Student: A lone tyrosine is the only aromatic residue in this largely helical, hydrophobic site on a bacterial IS110 family transposase.

The target sequence is MGPVAKSRYDERVRELAAGNKMLIATAEPILRALEALRKELEVMEKQVRSMARNNSVCRLLMTMPGVGPIVALTFAAAIDDPTRFRKSKDIGPWAGLIPSRDESGERKVVGSITKAGDTGLRAALYQAATVMLNHGGNNWLKAWALRTAERRGKKRATVALARRIGVVLHRMWVDGTEFRFTREEAIGLREAV

The starting binder is MKTDKKNNFGKLSKFVEDLQKIAPEVKKIIAKANGNPKSILKAYKLLRKARKAAIDIIEDLDS

What kind of evidence do we have?

Tutor: All structures and effects here come from computation, with nothing measured experimentally. Each replacement is in the binder, and each mutant is compared with the template, the best design so far. The starting template has no reliably predicted position on the target.

Student: What does p.Leu41Thr do in the binder's second helix?

Tutor: Predicted affinity is about the same. The small, polar threonine only grazes target Leu73, Thr74 and Ala77, and the template stays.

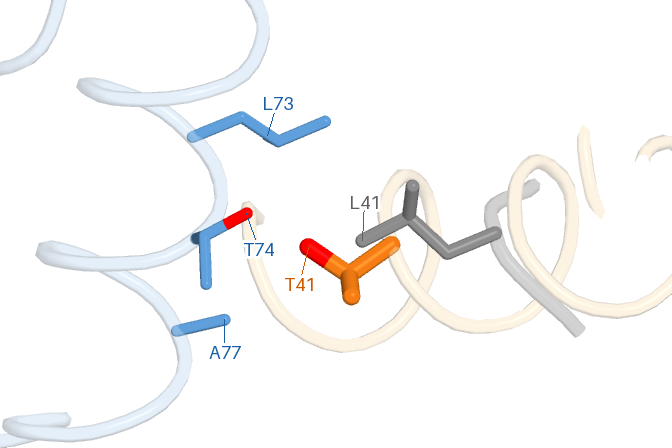
The p.Leu41Thr replacement by target Leu73, Thr74 and Ala77, with the old side chain gray, the new one orange and target residues blue. Throughout, dashed lines are the polar contacts of just the one model drawn; a bond that most other predictions lack is treated as absent in the text.

Student: And p.Ile58Asn, farther along that helix?

Tutor: Predicted binding is weaker. Neither version settles into a dependable pose, so contacts cannot explain it, though trading a hydrocarbon for a polar amide may suit this greasy site poorly.

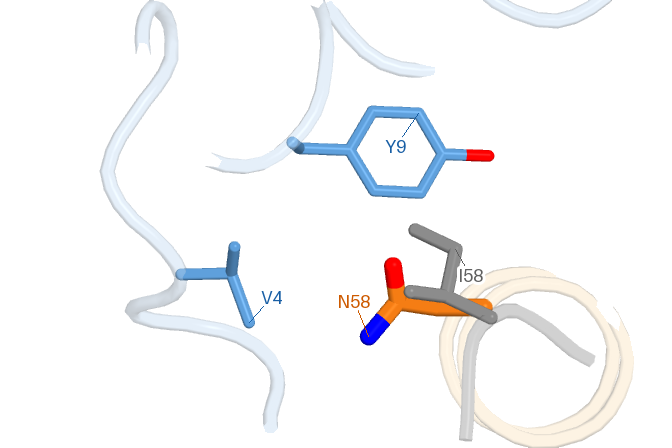
The p.Ile58Asn replacement with target Val4 and Tyr9, the old binder overlaid on the new pose.

Student: What about p.Phe9Val in the first helix?

Tutor: Predicted affinity hardly moves. The smaller valine just brushes target Met22 and Thr26, and it is not kept.

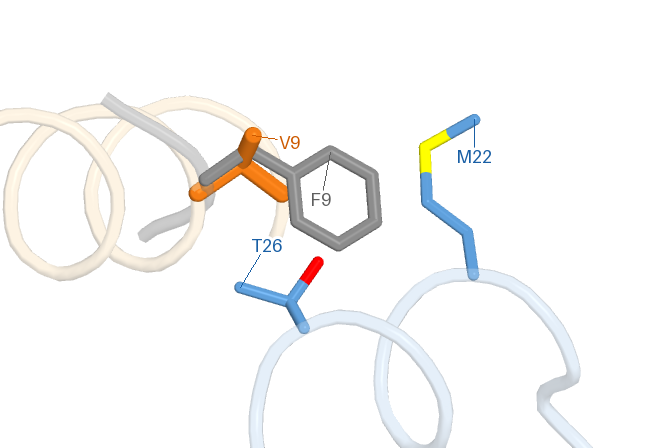
The p.Phe9Val replacement with target Met22 and Thr26, the old binder overlaid on the new pose.

Student: How does p.Asp62Val fare, near the end of the second helix?

Tutor: Predicted affinity rises sharply. The binder now has a defined pose, with Val62 against target Leu16. Aspartate's charge is costly to bury beside a leucine, so a hydrophobic side chain probably lets this end settle. This becomes the template.

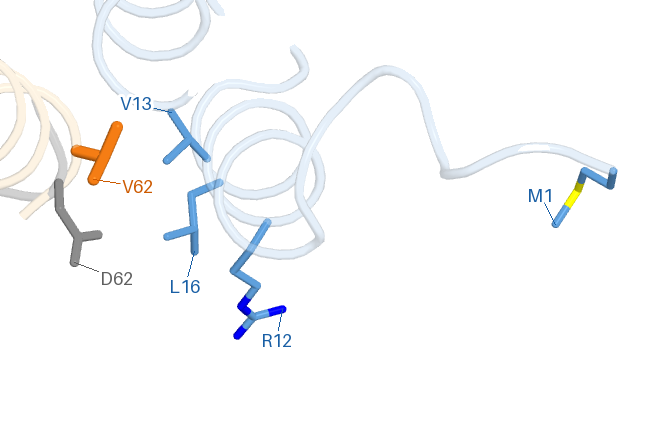
The p.Asp62Val replacement near target Arg12, Val13 and Leu16.

Student: Suppose we combine p.Ala43Tyr, p.Leu47His, p.Ala50Ile and p.Arg51Phe?

Tutor: Predicted binding is far weaker, and the pose becomes uncertain. In the template, Ala43 skims target Met44, Leu47 lies against target Glu40 and Leu41, Ala50 meets Leu37, and Arg51 rests on Leu34 and Leu41. Bulkier groups may crowd this close-fitting face, but no single replacement can be blamed.

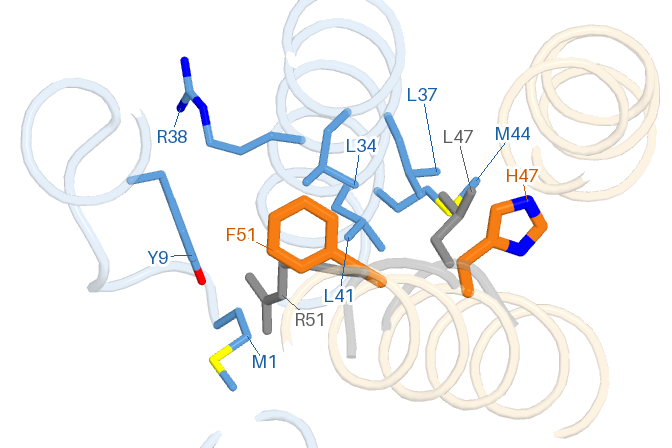
The p.Arg51Phe and p.Leu47His replacements amid target Leu34, Leu37, Leu41 and Met44.

Student: What happens with p.Glu59Tyr?

Tutor: Predicted affinity falls. The new ring lies against target Tyr9, Arg12 and Leu16, but glutamate's hydrogen bond to Tyr9 is gone. Binder Val62 gains target Leu23, while binder Leu61 loses it and Ile58 leaves Tyr9. The added packing apparently cannot repay those losses.

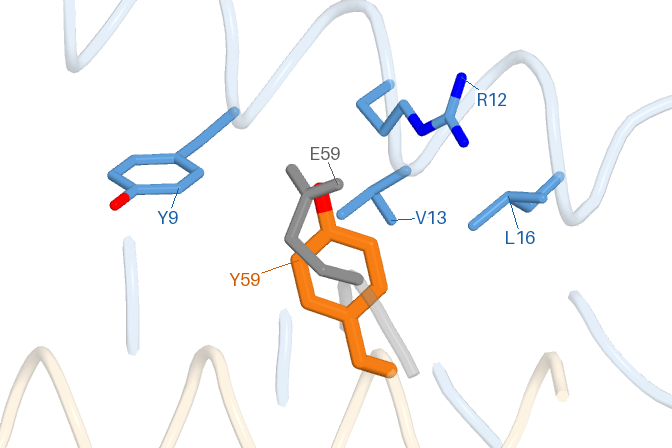
The p.Glu59Tyr replacement beside target Tyr9, Arg12 and Leu16.

Student: And p.Lys45Trp, midway along the second helix?

Tutor: Predicted affinity is essentially unchanged. Lysine scarcely reaches target Gly120, whereas tryptophan spreads over Ile70, Thr74, Gly120, Ala123 and Ala124 and hydrogen-bonds to Thr74. Binder Leu41 also gains target Val48, and Ala43 closes on Met44. The contacts do not explain why this brings no benefit, and the template stays.

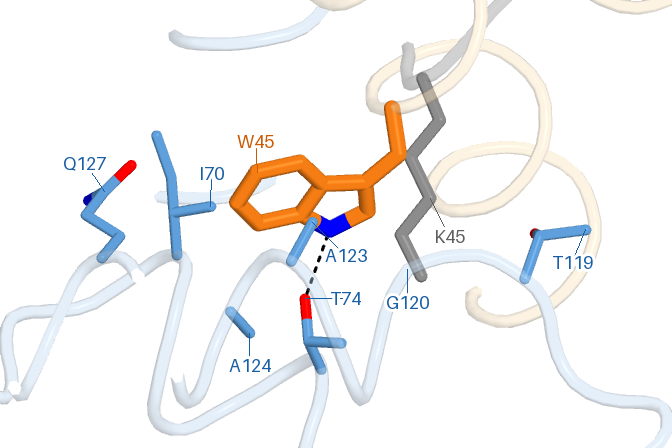
The p.Lys45Trp replacement among target Ile70, Thr74, Gly120, Ala123 and Ala124.

Student: Does p.Gly35Asn matter, in the binder's loop?

Tutor: It leaves predicted binding much as it is. Glycine brushes target Met51, and asparagine brushes Gln47 too, suggesting a peripheral position. Binder Phe15 and Ala43 gain packing with target Ile30 and Met44, respectively, but the mutant is not kept.

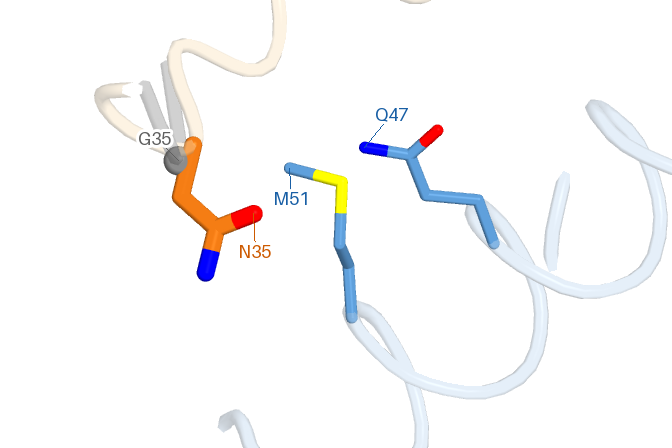
The p.Gly35Asn replacement near target Gln47 and Met51.

Student: What about p.Leu41Ile, p.Ala43Gly, p.Leu47Val and p.Ile58Phe together?

Tutor: Predicted affinity is much lower, with no trustworthy pose. In the template, binder Leu41 sits on target Leu73 and Thr74, and Ile58 nestles among Tyr9, Val13, Ile30 and Leu31. Phenylalanine may overfill that space, glycine may loosen the helix, or valine may fall short of target Glu40 and Leu41. These possibilities cannot be separated.

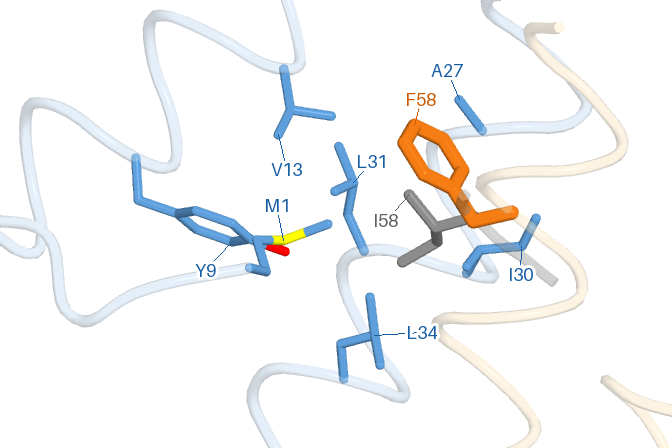
The p.Ile58Phe replacement among target Tyr9, Val13, Ile30 and Leu31.

Student: And p.Phe15Thr with p.Pro37Gly, p.Ile57Leu and p.Leu61Ala?

Tutor: This mutant has weaker predicted binding. Binder position 15 has no consistent contact either way. Pro37 lies on target Met51 and Leu73, and Leu61 on Leu23, Thr26 and Ala27, but their smaller successors merely graze Met51 and Leu23. Binder Ile58 also loses target Tyr9. Together, these losses probably outweigh Leu57's closer fit to target Ile30 and Val62's new contact with Leu23.

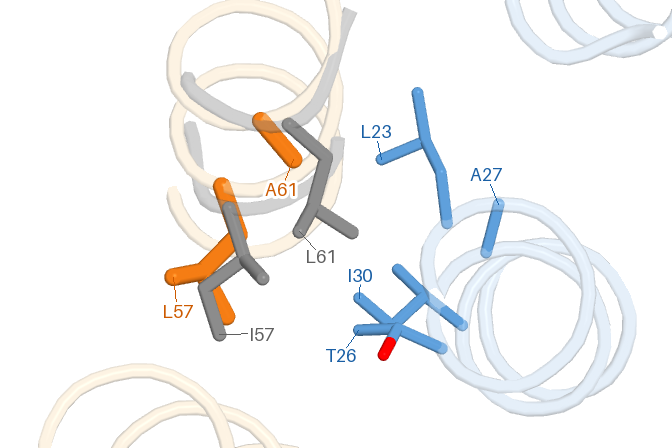
The p.Leu61Ala and p.Ile57Leu replacements by target Leu23, Thr26, Ala27 and Ile30.

Student: What does p.Glu59Ile give?

Tutor: Lower predicted affinity. Isoleucine finds no lasting partner, although binder Ala43 tightens against target Met44. Both replacements here so far give up the hydrogen bond to target Tyr9, which suggests that it matters in this template.

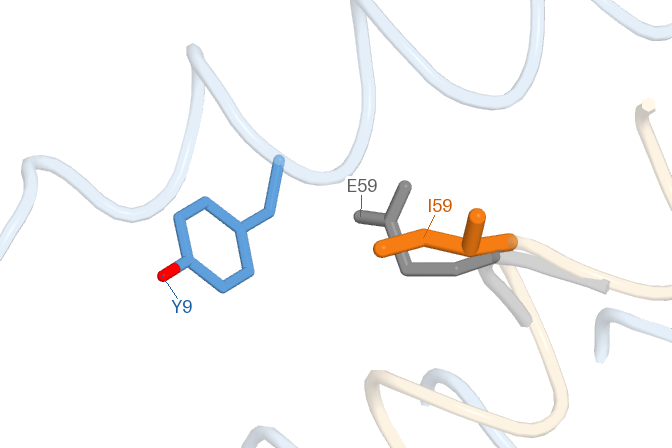
The p.Glu59Ile replacement beside target Tyr9.

Student: How about p.Ile40Val, early in the second helix?

Tutor: Predicted binding is about as strong as before. Valine keeps isoleucine's contacts with target Met44 and Met51 and adds Gln47, so a slightly smaller branched side chain seems adequate. The template stays.

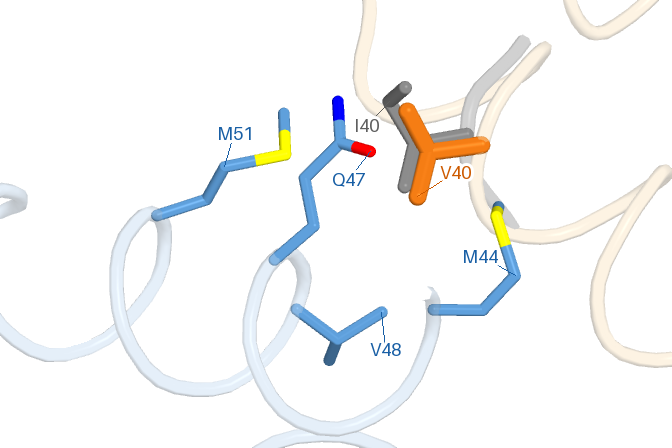
The p.Ile40Val replacement near target Met44, Gln47 and Met51.

Student: What comes of p.Pro37Ala, p.Lys45Trp, p.Ile58Leu and p.Glu59Asp?

Tutor: Predicted affinity holds roughly level, so they are not adopted. Ala37 keeps target Leu73 but loses Met51, Trp45 again bonds to Thr74, and Leu58 exchanges Val13 for Ala27. Asp59, still a carboxylate, preserves the bond to target Tyr9. Binder Arg48 gains a hydrogen bond to target Gln127, and Leu47 shifts from Glu40 to Leu37. Gains and losses may cancel.

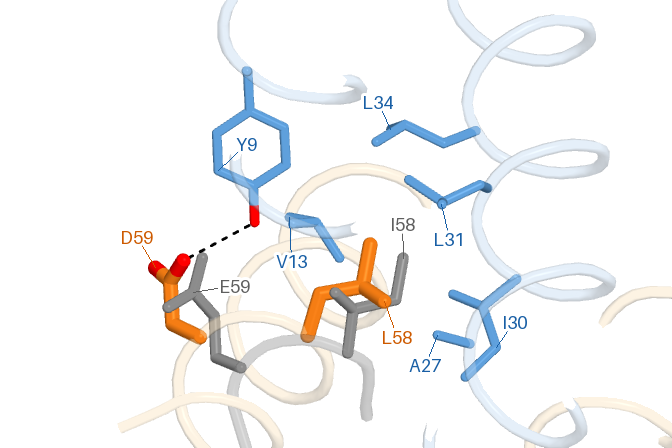
The p.Ile58Leu and p.Glu59Asp replacements near target Tyr9, Ala27, Ile30 and Leu31.

Student: And p.Leu41Thr, p.Lys42Ser, p.Lys45Trp and p.Ile58Leu as a set?

Tutor: Predicted binding is stronger, making this the template. Thr41 retains target Leu73 and Thr74, and Ser42 skims Gly117, where lysine has no regular contact. Trp45 bonds to target Thr74 and covers the patch from Gly120 to Gln127. Leu58 gives up target Tyr9 and Val13, keeps Ile30 and Leu31, and adds Ala27. Binder Arg48 bonds to target Gln127, while Ala23 and Lys27 in the first helix reach target Ala36 and Glu40. Both helices may now sit better, but the credit belongs to the set.

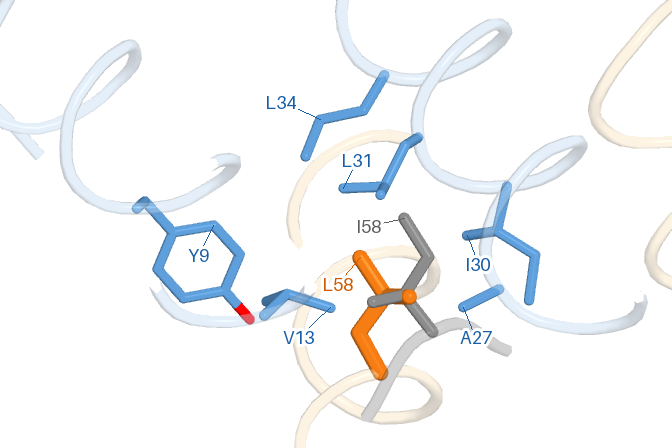
The p.Ile58Leu replacement among target Ala27, Ile30 and Leu31.

Student: What is the effect of p.Ile40Pro?

Tutor: Predicted affinity falls steeply, and the pose is no longer reliable. Isoleucine rests on target Met51. Since valine is tolerated in the earlier template, the likely trouble is the backbone: proline lacks an amide hydrogen and can distort a helix.

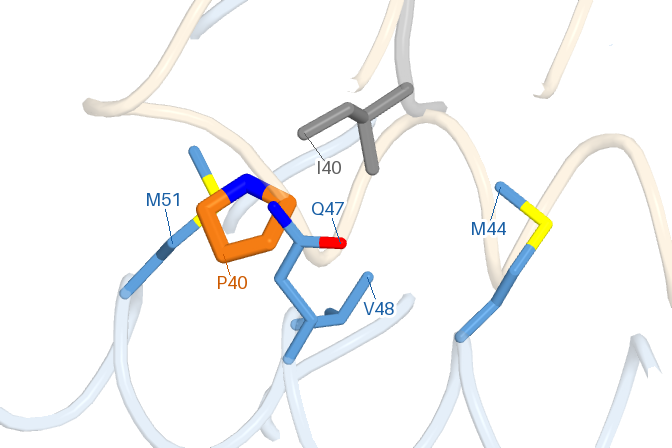
The p.Ile40Pro replacement near target Met44 and Met51, the mutant overlaid on the earlier pose.

Student: And p.Lys38Met, near the start of that helix?

Tutor: Predicted affinity is higher. Lysine lies against target Ala77, whereas methionine settles on Ala78. Similar in length but uncharged, it probably suits these alanines better. It is carried forward.

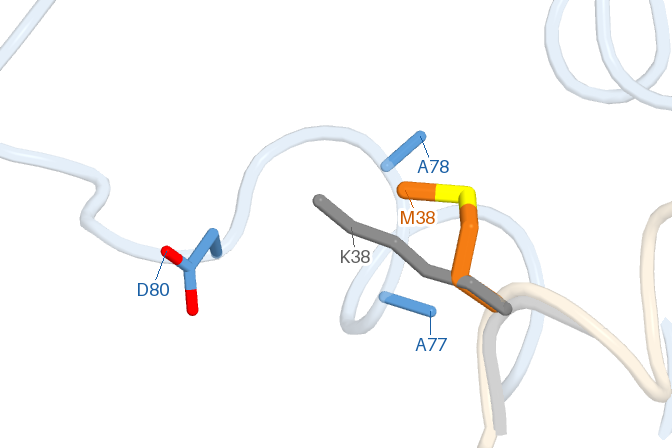
The p.Lys38Met replacement near target Ala77, Ala78 and Asp80.

Student: Which design is best overall?

Tutor: That one, carrying p.Lys38Met, p.Leu41Thr, p.Lys42Ser, p.Lys45Trp, p.Ile58Leu and p.Asp62Val. Its predicted binding is far stronger than the starting design's, and its interface is modelled with confidence.

Its sequence is MKTDKKNNFGKLSKFVEDLQKIAPEVKKIIAKANGNPMSITSAYWLLRKARKAAIDILEDLVS

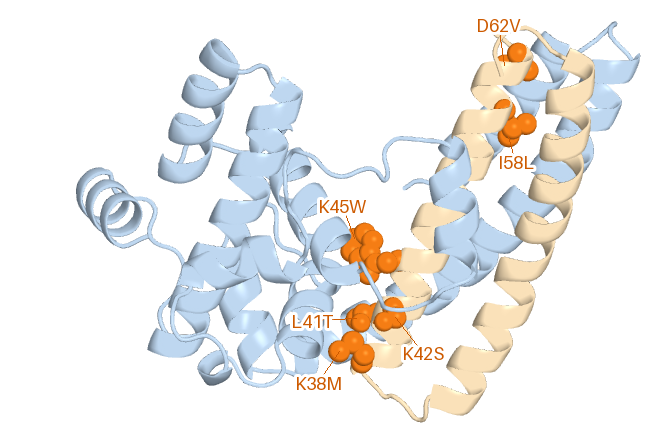
The final complex, with the target pale blue, the binder pale orange and side chains that differ from the start as orange spheres.

Student: So what does this target want from a binder?

Tutor: The predictions favor a long hydrophobic face on the second helix, supported by first-helix residues such as Val16, Leu19 and Ile22. The clearest preferences are for uncharged, hydrophobic side chains at either end: Val62 against target Leu16 and Met38 against target Ala78. Between them, binder Ile40 meets target Met51, Tyr44 and Leu47 cover Leu41 and Met44, Leu58 fits by Ile30 and Leu31, and Leu61 rests on Leu23. Binder Trp45 and Arg48 hydrogen-bond to target Thr74 and Gln127, though tryptophan alone brings no predicted gain.

A carboxylate looks preferable at binder position 59, even though its bond to target Tyr9 is not evident in the final model. The predictions argue against proline at binder position 40 and asparagine at 58. More tentatively, since these changes come in groups, they discourage crowding positions 43 to 51 or stripping positions 37 and 61 of their bulk.